# Recognition of a DUF1659 protein by a minibinder

A phenylalanine on a β-strand, its ring near the leucines and valine of a helix, was the most distinctive residue of this site on a bacterial DUF1659 domain-containing protein.

Target sequence: MKGGLVMPVVVIPYDSRLQLNLVTGTDPESGKPIIKRTYFNNVKESAAEQDIFDVATQLVSLQKDSLDSIELTKNFELTS

Starting minibinder, 70 residues: PYFVLEIKEYKDGGITIPIIEREGDKPTILTLTGNDKVTVAKALKVFRAMVKVMAESDEEKVVIIDEDDD

Predicted complex (target, then binder):
């Protein structure tokens, strides 16, 4: 065995980002919804997506604006 | 890091919940549909559920601030 060793990649999960897209109105010229975006950057990487979705929908239920969509962004570092 | 729920009551029926995910961060503000006791109780339940999915915090804090009637 020589200097040709391949080092295995290590995947390090980081906190996830939750994005709530809320409908605040309708653009009168295009007829398309006007979207307000709210972010939470410190979601546990290990949190179950069902729990995240349930929290997101509960947060929206407290607001006047309706839910357009929920986005979850997972982040990883690759190293060796 | 820790999360702080601040409930601010306003005369016009709006309640703003600034959520601080990390000390020093700009709060993310949620505007409630009402300010009655039922709405506040729902907000507390949602906050507790939110803490379960958020990154580790050493403690949970709930602060109720009444800014309309000094």
């Amino acid at each position: 065995m020589k200097g040709g060793l391949v080092m295995p990649v290590v995947v390090i999960p980081y906190d996830s980002r939750l994005q709530l897209n809320l409908v605040t109105g309708t653009d009168p010229e295009s007829g398309k919804p006007i979207i307000k975006r709210t972010y939470f950057n410190n979601v546990k990487e290990s949190a179950a997506e069902q729990d995240i979705f349930d929290v997101a929908t509960q947060l929206v239920s407290l607001q006047k604006d309706s839910l357009d969509s929920i986005e979850l962004t997972k982040n990883f570092e690759l190293t060796s | 890091p820790y999360f702080v729920l601040e409930i601010k009551e306003y005369k016009d029926g709006g309640i703003t919940i600034p959520i601080i995910e990390r000390e020093g961060d700009k709060p993310t503000i949620l505007t409630l549909t009402g300010n009655d006791k039922v709405t506040v109780a729902k907000a507390l339940k949602v906050f507790r559920a939110m803490v379960k999915v958020m990154a580790e915090s050493d403690e949970e804090k709930v602060v109720i601030i009444d800014e309309d009637d000094d």

All structures and outcomes described here are a structural model's predictions, plausible but untested by experiment. Each trial introduced mutations into the template, meaning the best binder so far, and was judged against it.

## Trial 1

L32M + T39G + V53F + M54I underperformed in silico. The mutations exchanged hydrophobic side chains in the binder's third strand and helix and put glycine in a loop. Neither the starting design nor the variant could be placed reliably on the target, so contacts offered no explanation.

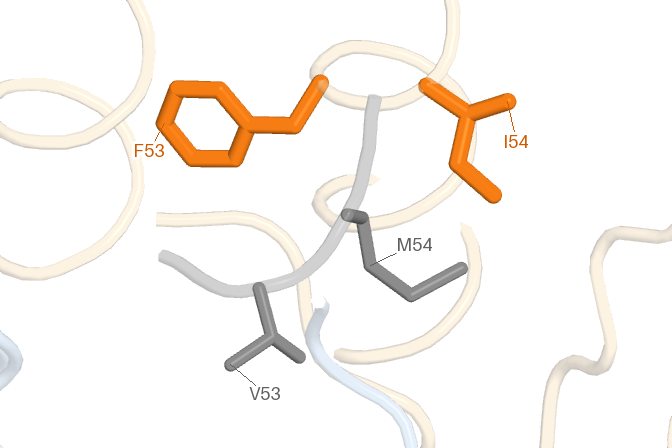
V53F + M54I, with the old binder laid onto the new pose, old side chains gray and new ones orange; target residues, blue in close-ups, are too distant to appear. Here and below, any dashes link polar atoms that lie close in one sampled model; the text follows the consensus of the predictions, so the two can differ.

## Trial 2

With F3Q + L32I + M50K + E56A, predicted affinity was lower. Hydrophobic residues in the binder's first strand and helix became polar or charged, a strand leucine became isoleucine, and a loop lost an acid. The pose remained uncertain, as did the cause.

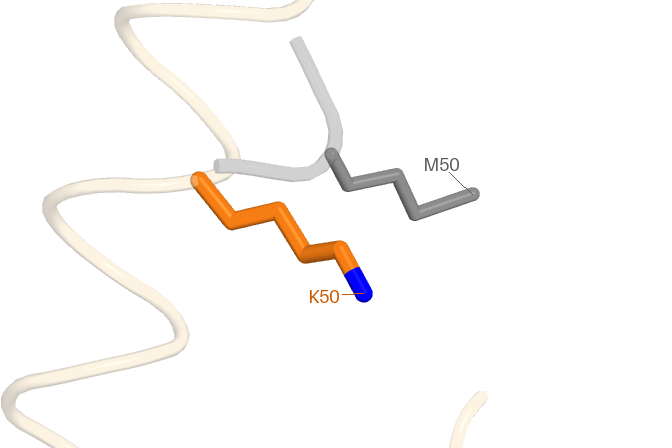
M50K, with the old binder laid onto the new pose and no target residue near enough to draw.

## Trial 3

E21K + L32M + V46T + A49V was predicted to impair binding. It reversed a charge on the binder's second strand, put methionine on the third and set two β-branched residues in the helix. Such residues generally suit helices poorly, but there was no dependable pose to interpret.

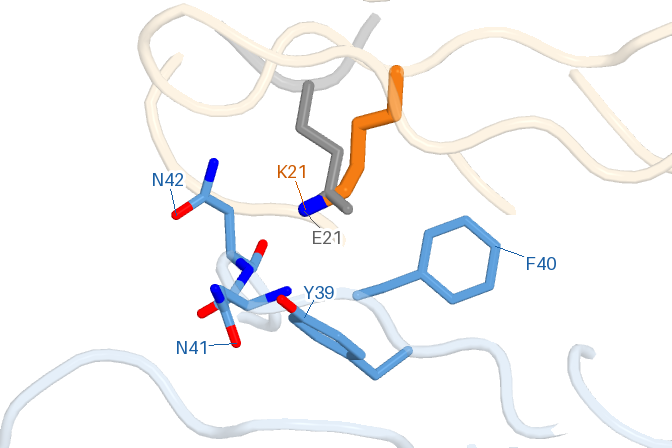
E21K beside target Tyr39, Phe40, Asn41 and Asn42.

## Trial 4

After T28M + V53Y + M54G + E56D, the modelled interaction got weaker. A third-strand threonine became methionine, the binder's helix gained a ring and lost a side chain, and the following loop received a shorter acid. Again no binding mode could be trusted.

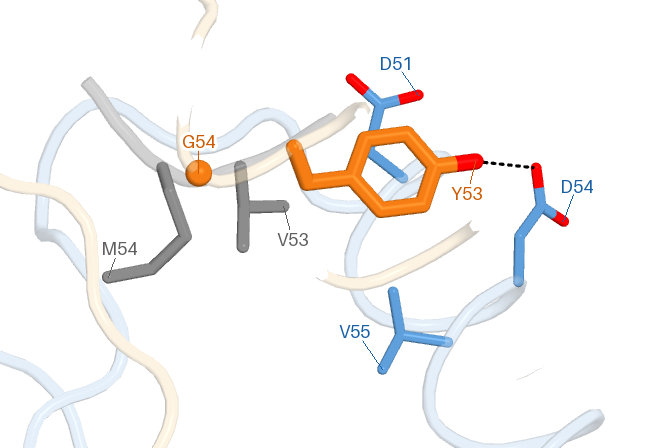
V53Y + M54G near target Asp51, Asp54 and Val55, with the old binder laid onto the new pose.

## Trial 5

T28Y + V53K was predicted to diminish binding. An aromatic ring on the binder's third strand and a positive charge on its helix left the placement unresolved, and the starting design remained the template.

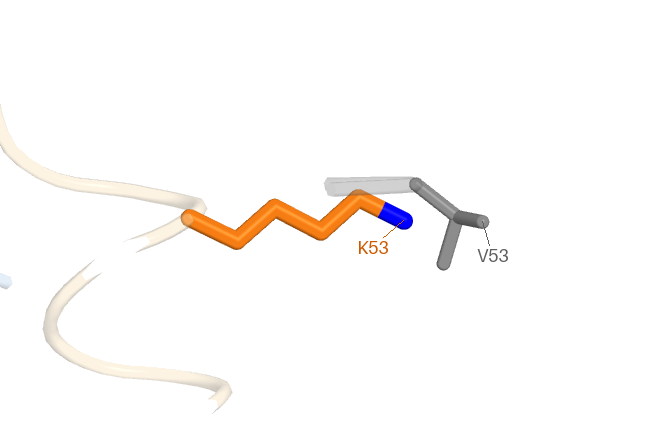
V53K, with the old binder overlaid on the new pose and no target residue within drawing range.

## Trial 6

T33N + M50F outperformed the template in silico and produced a credible pose. From the binder's helix, Phe50 settled against target Phe40, Val55 and Leu59. On the third strand, Asn33 formed a main-chain hydrogen bond with the backbone of target Lys64.

A rigid ring may have filled the hydrophobic space between the target's strand and helix better than flexible methionine, whereas a backbone bond needs no particular side chain. Neither mutation was tested alone, however, and both were carried forward.

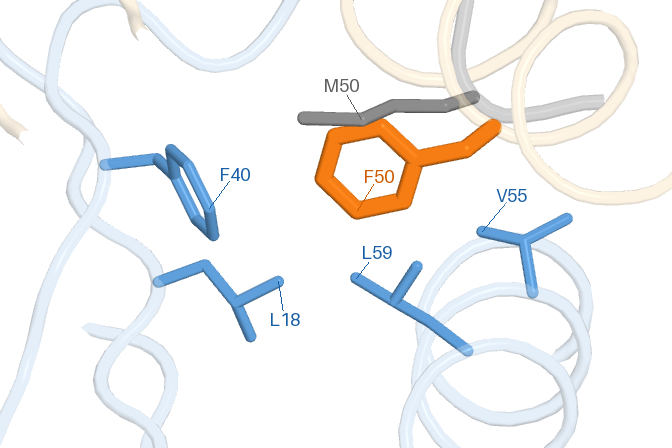
M50F among target Leu18, Phe40, Val55 and Leu59.

## Trial 7

With P18R + A55P, predicted affinity was much higher. Position 18, on the binder's second strand, made no lasting target contact before or after. In the loop following the helix, Ala55 had only grazed target Lys44, while Pro55 rested on target Asn42.

Elsewhere, binder Asn35 and Val53 gained hydrogen bonds to the backbones of target Gln63 and Lys44, respectively, and binder Asn33 leaned against target Lys64. Binder Ile19 lost target Leu59, and binder Glu21 lost target Asn41. Removing proline from a strand and adding one to a loop may have helped the fold seat itself. Both mutations entered the template.

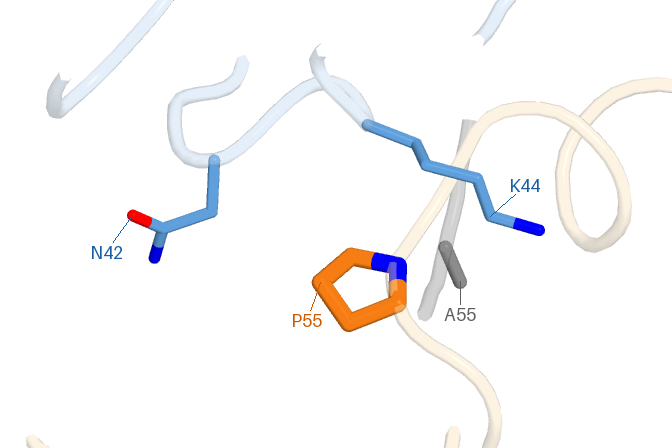
A55P beside target Asn42 and Lys44.

## Trial 8

I15L + G34V was predicted to impair binding severely. Binder strand position 15 stayed off the interface, and loop residue Val34, like the glycine before it, only skimmed target Leu62, Gln63 and Lys64.

Nevertheless, binder Ile17 and Asn35 lost their packing against target Leu62, and binder Leu32 parted from target Leu59. New contacts around target Asn41 and Asn42 did not compensate. The loop may have needed a conformation most accessible to glycine.

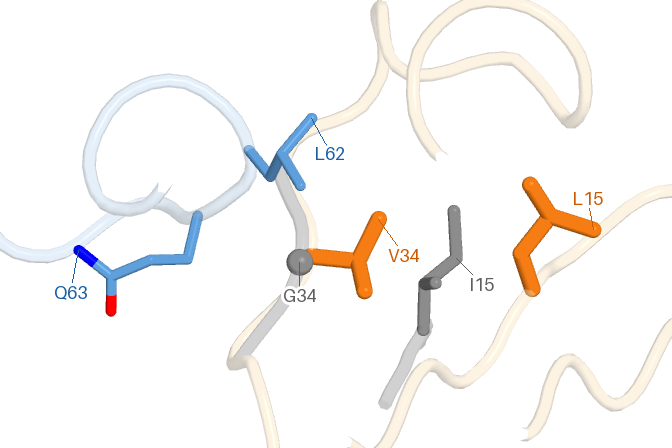
G34V + I15L, shown with target Leu62 and Gln63.

## Trial 9

With L32Q + K42R + M54R + P55L, the modelled interaction got far weaker, and no reliable pose survived. In the template, Leu32 had met target Leu59 and Gln63, and Met54 had covered target Phe40 and Val43. Binder Lys42 and Pro55 had touched target Leu62 and Asn42, respectively. Placing an amide and a charge against hydrophobic surface was a plausible cause, though the four effects could not be separated.

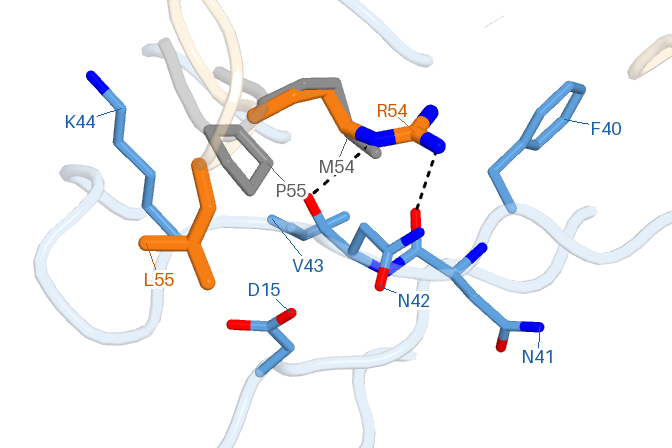
M54R + P55L, shown with target Asp15 and the stretch from Phe40 to Lys44.

## Trial 10

N33D + V38I + A49T + M54I underperformed by a wide margin in silico. Binder Asp33 bonded to the backbones of target Leu62 and Lys64 but brought its negative charge close to target Asp65. In the binder's helix, Ile54 kept methionine's contact with target Phe40 but missed Val43, while Thr49 moved closer to target Val55. Loop residue Ile38 touched target Leu62, as valine had.

Binder Asn35 also lost its bond to target Gln63, and binder Pro55 left target Asn42. Charge repulsion and isoleucine's shorter reach may both have contributed.

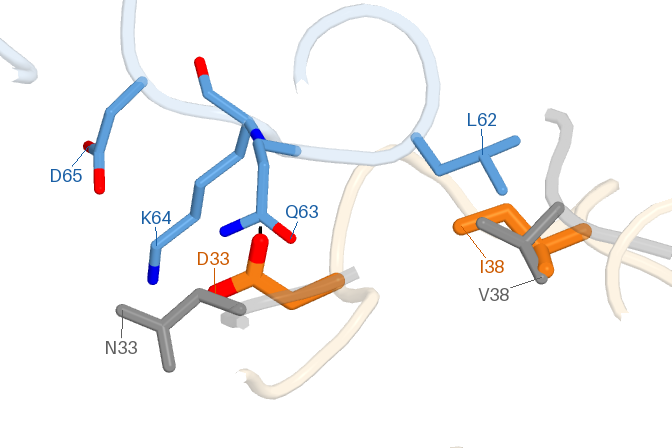
N33D + V38I near target Leu62, Gln63, Lys64 and Asp65.

## Trial 11

For G34A + V53S, predicted affinity was much lower, and the pose shifted. Binder Val53 had nestled among target Ala47, Asp51, Ile52 and Val55 and shared a backbone bond with target Lys44. Serine merely brushed target Ala47 and Val55, and was probably too small and polar for this patch.

Binder Ala34 made no persistent contact, and packing against target Leu59 and Leu62 was reduced. Binder Asn33 also lost its backbone bond to target Lys64, so either mutation could have been costly.

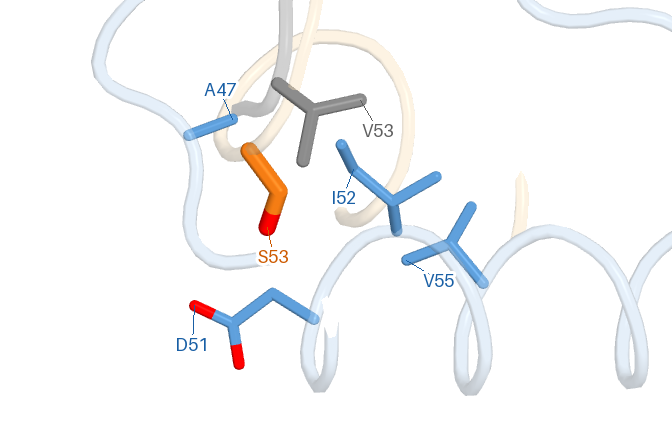
V53S facing target Ala47, Asp51, Ile52 and Val55.

## Trial 12

G34A + M54F was predicted to diminish binding. Binder Phe54 retained methionine's contacts with target Phe40 and Val43 and added target Asn41 and Asn42, while binder Ile19 and Glu21 also gained interactions. Binder Ala34 stayed peripheral, but its neighbours Asn33 and Asn35 lost contacts along target Leu62 to Lys64. Disturbing this loop may have outweighed any benefit of the larger ring.

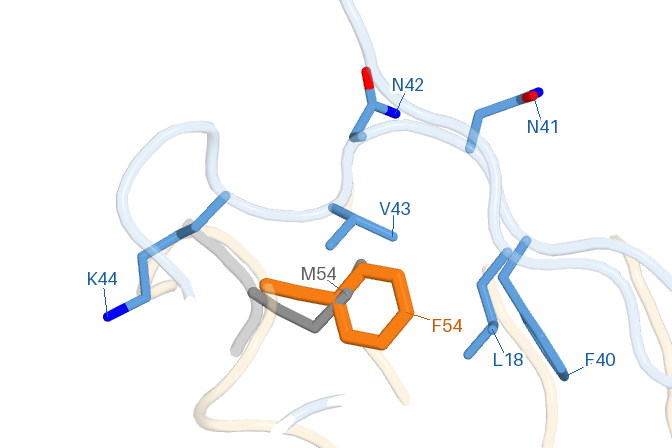
M54F with target Leu18 and the stretch from Phe40 to Lys44.

## Trial 13

I17K + L30Q + V46R + F50Y made the modelled interaction much weaker and left the pose undefined. On the binder's strands, Ile17 had contacted target Leu62, and Leu30 target Phe40. On its helix, Val46 had met target Gln58, Leu59 and Leu62, and Phe50 target Phe40 and Val55. Every replacement added a polar or charged group, probably expensive to strip of water against this largely nonpolar surface.

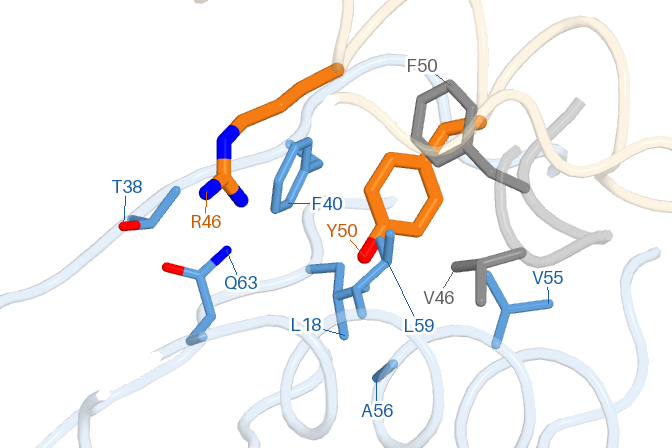
F50Y + V46R amid target residues including Phe40, Val55, Leu59 and Gln63.

## Trial 14

N35D + D36P + V53I + P55D was predicted to improve binding. In the loop after the binder's third strand, Asp35 kept the main-chain bond to target Leu62 and packing against target Gln63 and Lys64, but gave up asparagine's other contacts. Binder position 36 remained off the interface. Binder Ile53 held target Asp51, Ile52 and Val55 but lost Ala47, and binder Asp55 left target Asn42, only grazing Lys44.

Binder Leu32 gained target Leu62, while binder residues 52 and 53 lost their bonds to target Lys44. The contacts thus did not explain the gain; proline may have usefully stiffened the loop. All four mutations passed into the template.

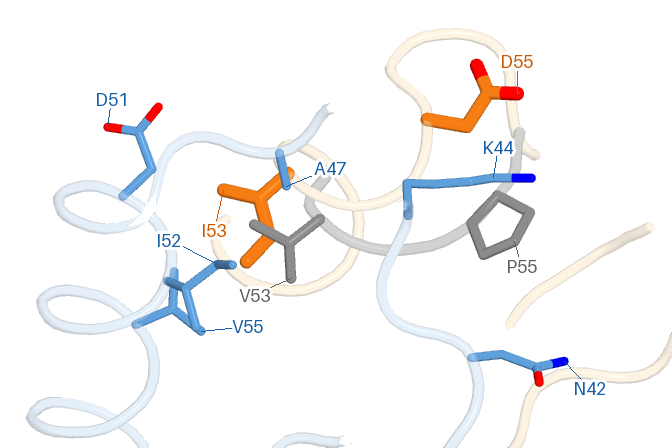
V53I + P55D with target Asn42, Lys44, Ala47, Asp51, Ile52 and Val55.

## Trial 15

With E21Q + A49R, predicted affinity was lower. Binder Gln21 kept glutamate's contact with target Phe40 and bonded to the backbone of target Asn41. Where alanine had hardly reached, binder Arg49 lay along target Val55 and Gln58 and hydrogen-bonded to the latter.

Bonds to target Lys44 returned, but binder Thr31 lost its bond to target Thr38, and binder Leu32 lost target Leu59. The new polar contacts, which compete with water, may have been worth less than those displaced.

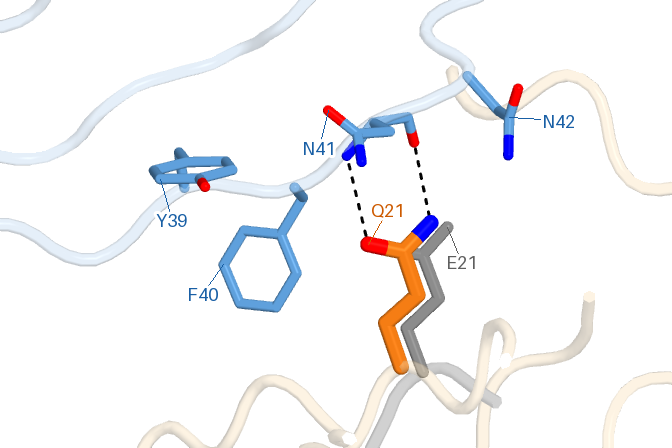
E21Q beside target Tyr39, Phe40, Asn41 and Asn42, with the old binder laid onto the new pose.

## Trial 16

G34Y + I53V underperformed markedly in silico. Despite its size, binder Tyr34 engaged the target no more than glycine had. Binder Val53 regained the backbone bond to target Lys44 but lost target Ile52. Backbone bonds to target Thr38 and Lys64 disappeared, as did binder Ile17's contact with target Leu62. Because valine had served in earlier templates, replacing glycine seemed the likelier cause.

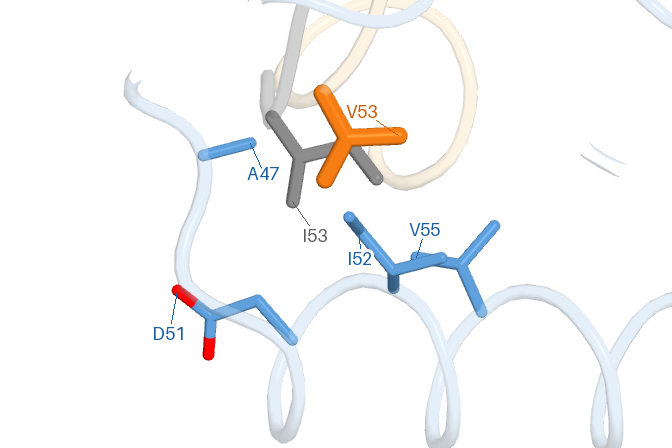
I53V facing target Ala47, Asp51, Ile52 and Val55.

## Trial 17

L30N + K61T left predicted affinity essentially unchanged, and the template was retained. Binder Leu30 had touched target Thr38, Tyr39, Phe40 and Leu59. Asparagine kept target Thr38 and Phe40 and bonded to the backbone of target Tyr39, perhaps offsetting the lost hydrophobic contact. Nearby interactions were reshuffled, and position 61, on the binder's fourth strand, stayed clear of the target.

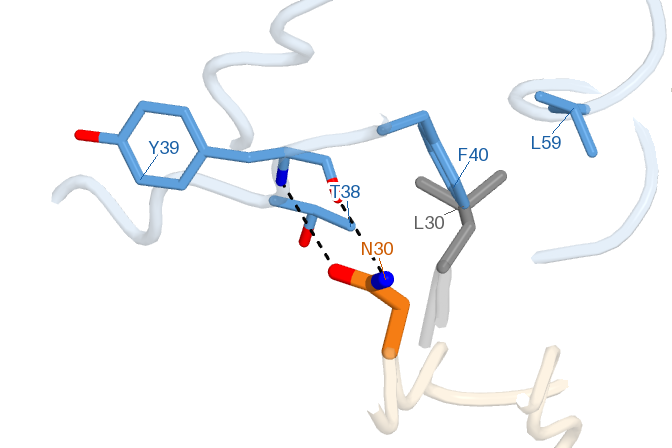
L30N beside target Thr38, Tyr39, Phe40 and Leu59.

## What the target wants from a binder

The best design came from trial 14, with far higher predicted affinity than the start and a confidently modelled interface. It carried P18R + T33N + N35D + D36P + M50F + V53I + A55D.

Final sequence: PYFVLEIKEYKDGGITIRIIEREGDKPTILTLNGDPKVTVAKALKVFRAFVKIMDESDEEKVVIIDEDDD

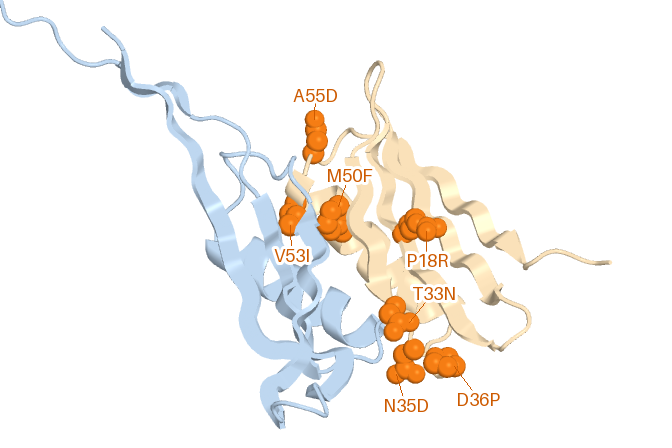
The final complex, with the target pale blue, the binder pale orange and side chains that differ from the start as orange spheres.

The predictions favored a continuous hydrophobic face. On the binder's helix, this meant phenylalanine at 50 against target Phe40, Val55 and Leu59, flanked by valine at 46, isoleucine or valine at 53, and methionine at 54 reaching target Val43. Aliphatic residues at binder positions 17, 32 and 38 surrounded target Leu62. Backbone hydrogen bonds secured the edges, from binder residue 31 to target Thr38, and from binder residues 33 and 35 to target Lys64 and Leu62. Binder position 30 accepted leucine or an asparagine that bonded to the target's strand.

The predictions also favored keeping binder Gly34, since every variant replacing it did worse, although each carried another mutation. They disfavored combinations that put polar groups into the central hydrophobic face or an acid at binder position 33, near target Asp65. Extra peripheral contacts brought no predicted benefit when the hold on target Leu59 or the Leu62 to Lys64 segment loosened.